Our target is a bacterial protein containing a DUF1064 domain. The site we are looking at combines a stretch of beta strand with neighbouring helices and loops, and it mixes hydrophobic and charged side chains.

Here is the target's sequence: MSQRVYEDVGRGRYDINGKEMFFRSKWEANYALYLDFLVKQKQIKKWAYEEDTFIFDKIKFGTRSYKPDFKVYNEDKNFEYHEVKGHMTARSKTQIKRMAKYYPDIKLIIIDEDIYEDIKKKLGKMLKFY

We start from this 91-residue minibinder: MSLEELKERVRELVEEVRKAKAEGRSVPYSEVKRLIEEIKREDPSVKLGFYESGNYLDITLILSDGSAAIFTGRKDENGEYLIKLVFYEPR

Folding the sequences together gives this model.
Amino acid sequence: MSQRVYEDVGRGRYDINGKEMFFRSKWEANYALYLDFLVKQKQIKKWAYEEDTFIFDKIKFGTRSYKPDFKVYNEDKNFEYHEVKGHMTARSKTQIKRMAKYYPDIKLIIIDEDIYEDIKKKLGKMLKFY
Amino acid sequence: MSLEELKERVRELVEEVRKAKAEGRSVPYSEVKRLIEEIKREDPSVKLGFYESGNYLDITLILSDGSAAIFTGRKDENGEYLIKLVFYEPR
């Protein structure tokens, strides 16, 4: 049996309303389509993919970092991060705990499978999810 | 609320949500809202994220001893957020 299904859900370039962008998964590409819809509905101002990297100040063990999937702007200085997670791994749990510990004022929202599937059910056909 | 009381409340919430999942149901946010609001007003040493984003709700609880619980919720047809446990790591 071919492993081609894996390639179809994975990393690659996607068209987001006329703009070609690289995403690490189909879910991320589809979430970008959703965020773009929210921009068109004026529910958010803009969004960016993997725009910021957070460094955790853990001198004992060297530098560790975390790059949230999406930065979502309600205004230029009013933003939050969305992390699209189909499955919560030990690494993801550690990153989330470190964000809460070292950057408590940063708003990080987890878009899990239930939230993603609800968006897809309600809007996936209209937004032409991949 | 003391840290130990808060830890007990979080443990009970996690167990209720786990029980609901095993029974094929979800916990309405309205049933836990009072606890979440108390946490939001509590001792500044507690790390708490609580966010409402359209039809979705995220609750991140990081206690001062390092224990953590994360819940997400989606709004049902009645406007009620139905929460689920994303992960729980007690200390």

Every structure and outcome here is a computed prediction, untested by experiment. The binder faces the target with four strands. Each candidate mutates the working design, meaning the best one so far.

We begin with Y51R, Y56R and G73A. Y51 rests on target I109, Y56 lies against target I115, D118 and I119, and G73 has no steady partner. The thing to know about this trio is that it weakens the predicted interaction. No reliable pose emerges, perhaps because arginines suit those isoleucines poorly.

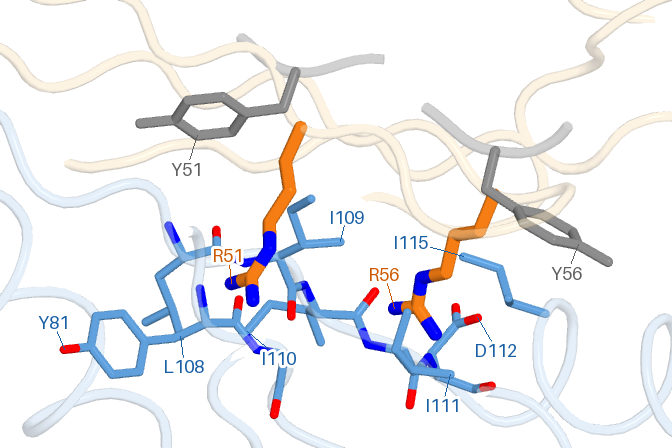
Y51R and Y56R are laid onto the earlier pose near target I109 and I115, with old side chains gray, new ones orange and target residues blue. Here and below, any dashes link polar atoms that lie close in one sampled model; some don't hold up in repeat predictions, and the text doesn't count them.

Back at the start, we try G49N, I62V and G66D. G49 makes no lasting contact, I62 touches target A100, and G66 grazes target K97. This candidate is predicted to be far better, and it becomes the working design. N49 meets target K107 and I109, V62 touches target K97 and A100, and D66 forms a salt bridge with target K101. Binder E52 also gains hydrogen bonds to target Y31 and Y34. An acid beside lysines plausibly helps, though we cannot divide the credit.

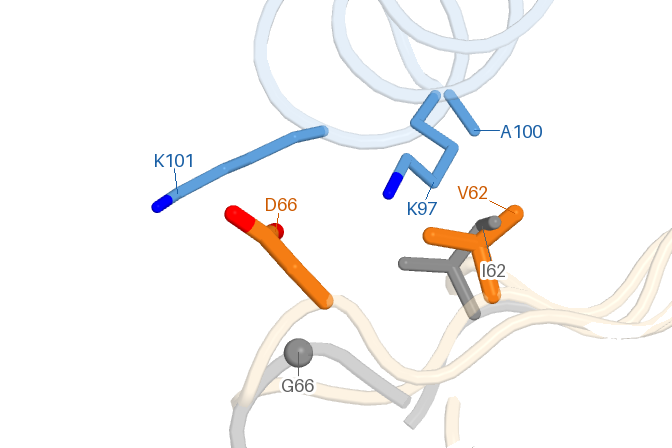
I62V and G66D appear with target K97, A100 and K101.

Next come S53H and V86A. S53 hydrogen-bonds to target Q43, and V86 leans on target D112. Predicted binding worsens sharply, with no dependable pose. Histidine may crowd its neighbours, or alanine may be too short.

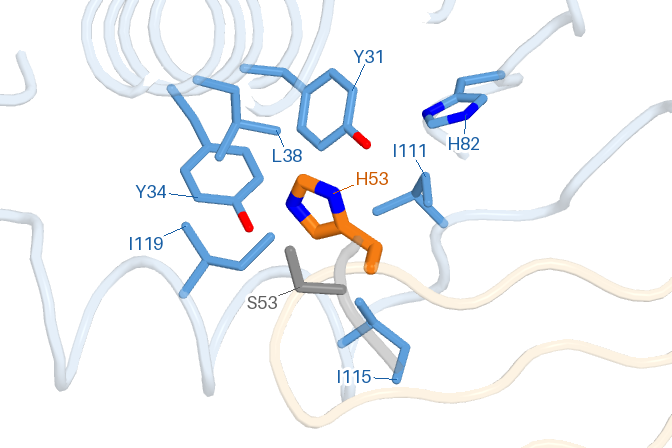
S53H is overlaid on the earlier pose near target Y31, Y34 and L38.

Now take Y51D and E89F. Y51 covers target I109 and I111, while E89 pairs with target K93 and K97. These mutations greatly weaken the modelled interaction, leaving the binder's placement uncertain. Both look like mismatches: a charge against isoleucines, and an uncharged ring where lysines had an acid.

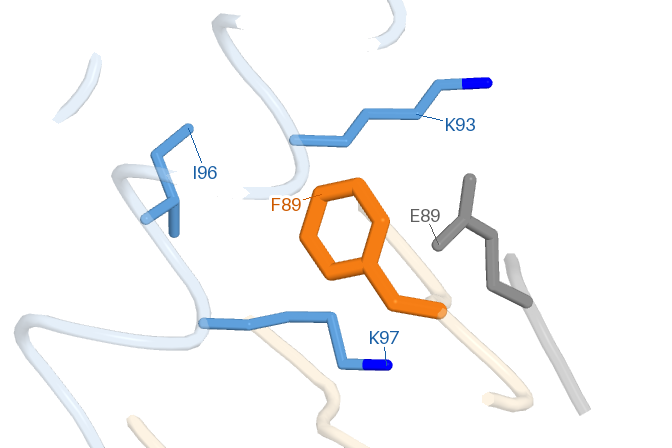
E89F is shown with target K93, I96 and K97.

What about Y51H alone, replacing that same tyrosine over target I109 and I111? Against the working design, the prediction is worse. H51 hydrogen-bonds to the backbone of target I106 and touches target K107, which apparently does not repay the lost hydrophobic contact.

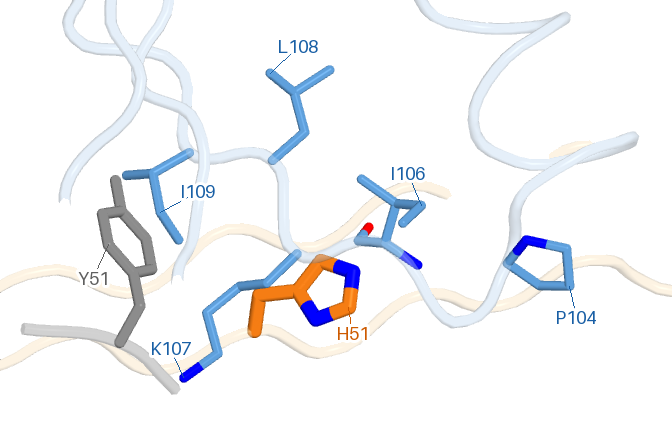
Y51H appears near target I106, K107 and I109, with the old binder laid onto the new pose.

Consider K47A with A68K. K47 hydrogen-bonds to the backbone of target P104, and A68 sits against target K97. Expected binding falls steeply, and no pose can be trusted. A long, positive side chain beside the target's lysine is a likely problem, though the lost hydrogen bond may matter too.

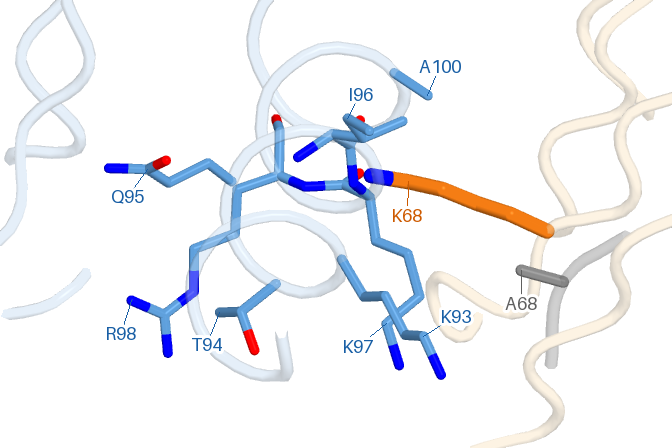
A68K is placed on the earlier pose near target K93, I96 and K97.

We turn to E52L, R74V and K84R. E52 hydrogen-bonds to target Y31 and Y34, R74 forms salt bridges with target D114 and D118, and K84 touches target D114. The thing to know here is that the predicted interaction is much weaker. Without a credible pose, we can only suspect the removal of those polar partnerships.

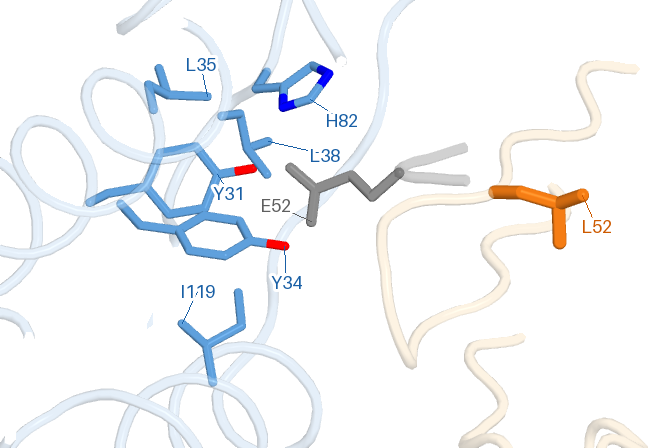
E52L is overlaid on the earlier pose near target Y31 and Y34.

Then we have V62I and A68G. Both old residues touch target K97, and V62 also reaches target A100. Beside the working design, this is predicted to be far worse. The pose shifts, I62 keeps only target K97, and G68 has no steady contact. This patch may be sensitive to side-chain size, and glycine may also loosen the strand.

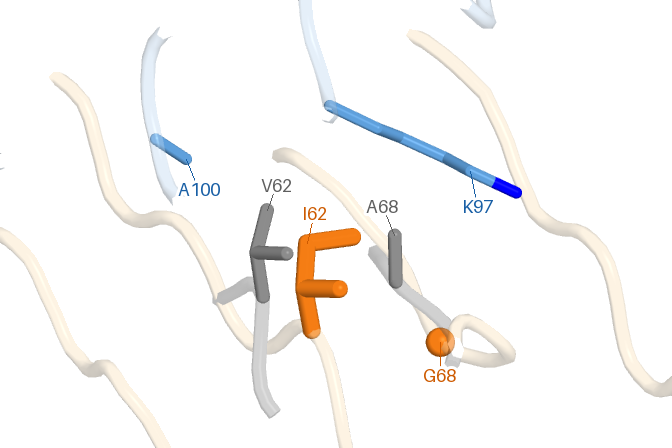
V62I and A68G are drawn with target K97 and A100.

On the second strand, we try D58T and T60V. D58 touches target I109 and hydrogen-bonds to the backbone of target I110, while T60 just brushes target A100. Predicted binding improves, and we carry both forward. T58 keeps the hydrogen bond and rests on target I110, and V60 settles onto target A100. The pose shifts, letting binder N49 and Y51 hydrogen-bond to the target backbone at A100 and P104, respectively. Less polar side chains probably suit this hydrophobic centre.

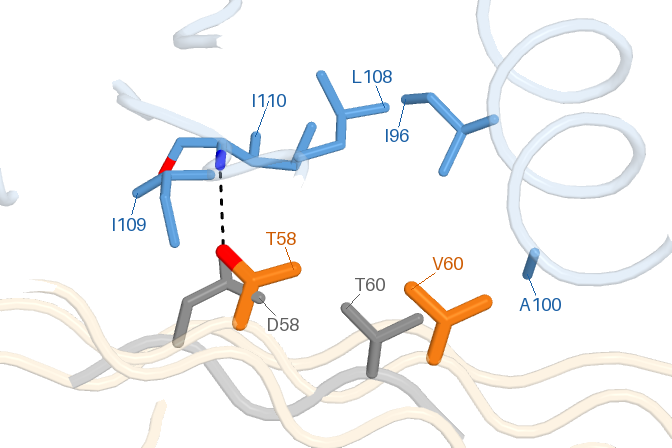
D58T and T60V are shown with target I96, A100, I109 and I110.

From there, we test D66E and R74S. D66 now holds target K97 by a backbone hydrogen bond and a salt bridge. R74 pairs with target D114 and D118, but lies near the positive target K122. Together, these mutations weaken the computed interaction. E66 keeps the backbone bond and pairs with target K101, while S74 loses touch, so the missing arginine seems the likelier cause.

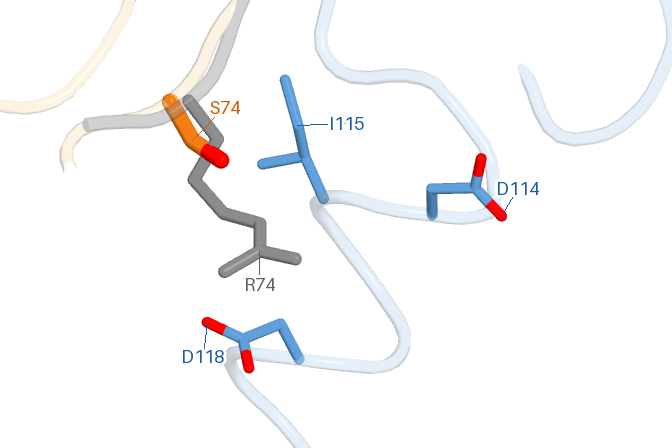
R74S appears with target D114, I115 and D118.

Another candidate combines E52Y, D66V and F87M. E52 and D66 hydrogen-bond through their backbones to target K107 and K97, respectively, D66 adds its salt bridge, and F87 touches target K93. Compared with the working design, it is predicted to do worse. The backbone bonds survive and M87 still meets target K93, but valine cannot form the salt bridge, which may contribute.

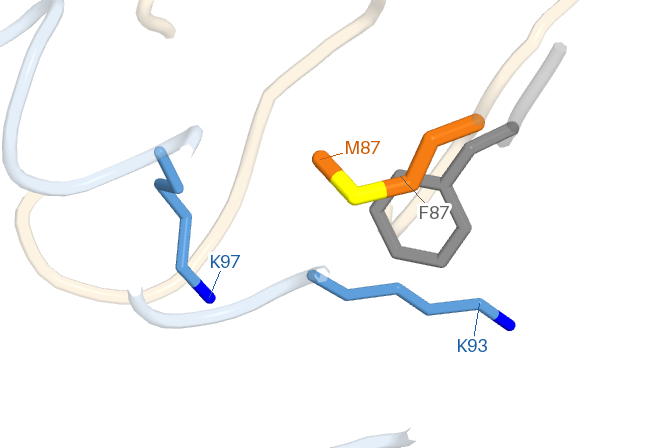
F87M is drawn beside target K93 and K97.

Now consider Y51V, E52M and K84L. Y51 bonds to the backbone of target P104 and lies along target I106 to L108, E52 has its backbone bond to target K107, and K84 touches target D114. Modelled binding worsens. V51 contacts target K107 and I109, while M52 and L84 only skim target I109 and D114, respectively. Lost hydrogen bonds along the binder's first strand may be responsible.

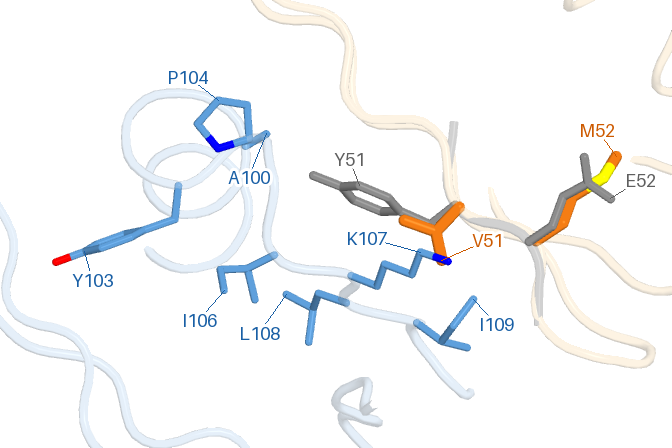
Y51V and E52M appear with target P104, K107 and I109.

Next are Y56R and F87I. Y56 hydrogen-bonds to target Y34 and covers target I111 and I115, and F87 rests on target K93. What to know about this pair is that it greatly weakens the predicted interaction. R56 touches target I109 and I115, I87 touches target M88 and K93, and binder R74 loses its salt bridge to target D118. Arginine among isoleucines is again a suspect, though it is not tested alone.

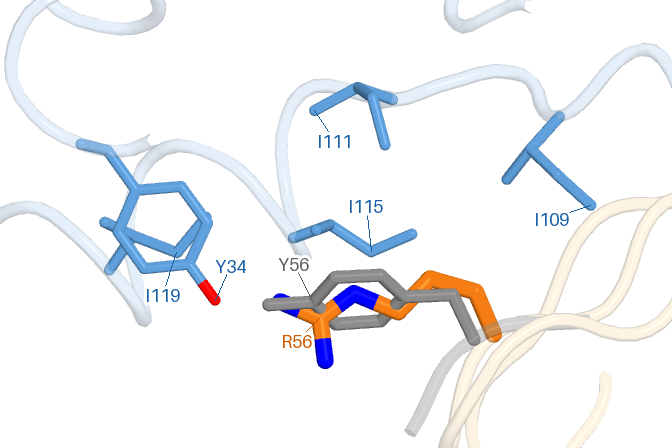
Y56R is shown with target Y34, I109, I111 and I115.

Take I70V, which trims a side chain resting on target I96. Against the working design, the prediction is better, so we keep it. V70 hardly reaches target I96, but binder V60 now touches that residue, and binder V86 and F87 meet target M88. The smaller side chain may let its neighbours settle closer.

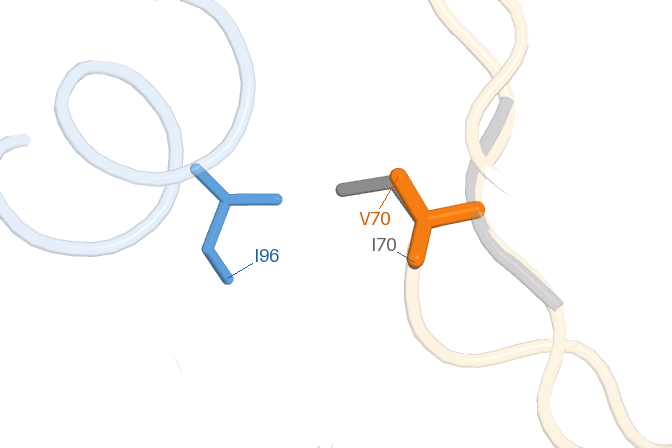
I70V is drawn with target I96.

E89D shortens an acid that touches target K93 and pairs with target K97. Predicted binding holds about level, and the working design stays. D89 retains the salt bridge, suggesting that charge matters more than length here.

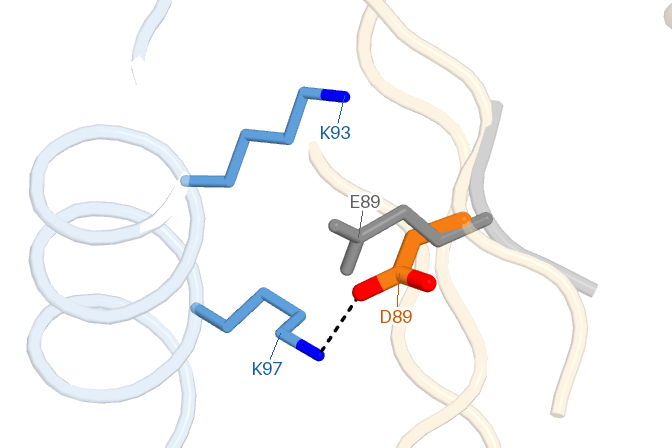
E89D appears beside target K93 and K97.

We also try Y51H with S64E. Y51 bonds to the backbone of target P104 and touches target K107 and L108, while S64, in a loop, has no steady partner. This pair leaves the predicted interaction about the same and is not kept. H51 bonds to the backbone of target I106 and touches target K107, and E64 finds no lasting contact. Histidine may cost less than before because tyrosine has already left target I109 and I111, though S64E clouds the comparison.

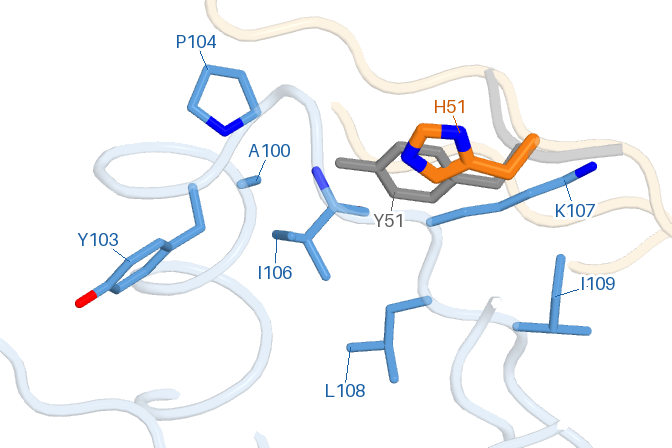
Y51H is shown with target P104, I106, K107 and L108.

So the best design carries G49N, D58T, T60V, I62V, G66D and I70V. It is predicted to bind far better than the start, with a confidently modelled interface.

Here is its sequence: MSLEELKERVRELVEEVRKAKAEGRSVPYSEVKRLIEEIKREDPSVKLNFYESGNYLTIVLVLSDDSAAVFTGRKDENGEYLIKLVFYEPR

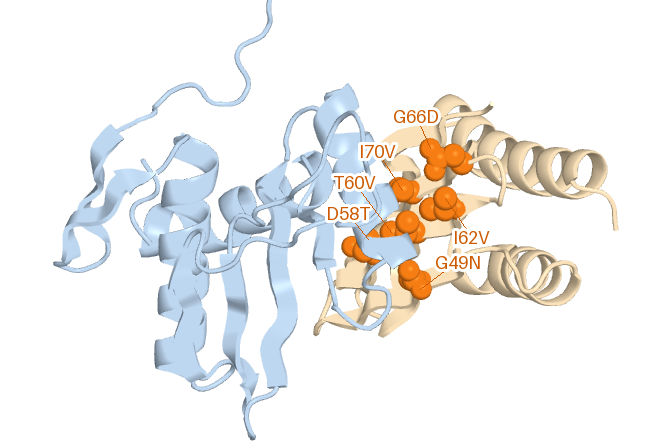
The whole final complex shows the target in pale blue and the binder in pale orange, with side chains that differ from the start as orange spheres.

What does this target want? At the centre, the predictions favor compact hydrophobic side chains: binder V60, V62, A68 and V70, facing target I96, K97 and A100. Alongside, they favor hydrogen bonds from binder N49, Y51 and T58 to the target's backbone, and aromatic cover, with Y56 on target I115 and I119 and F87 on target M88 and K93. At the rim, they favor complementary charges: acids at binder positions 66 and 89 for target K97, and binder R74 and K84 for the acidic patch at target D114 and D118.

Remembering that most mutations come in groups, the predictions argue against charged replacements for the binder's tyrosines at 51 and 56, against lysine or glycine at 68, and against giving up the salt bridges at the rim.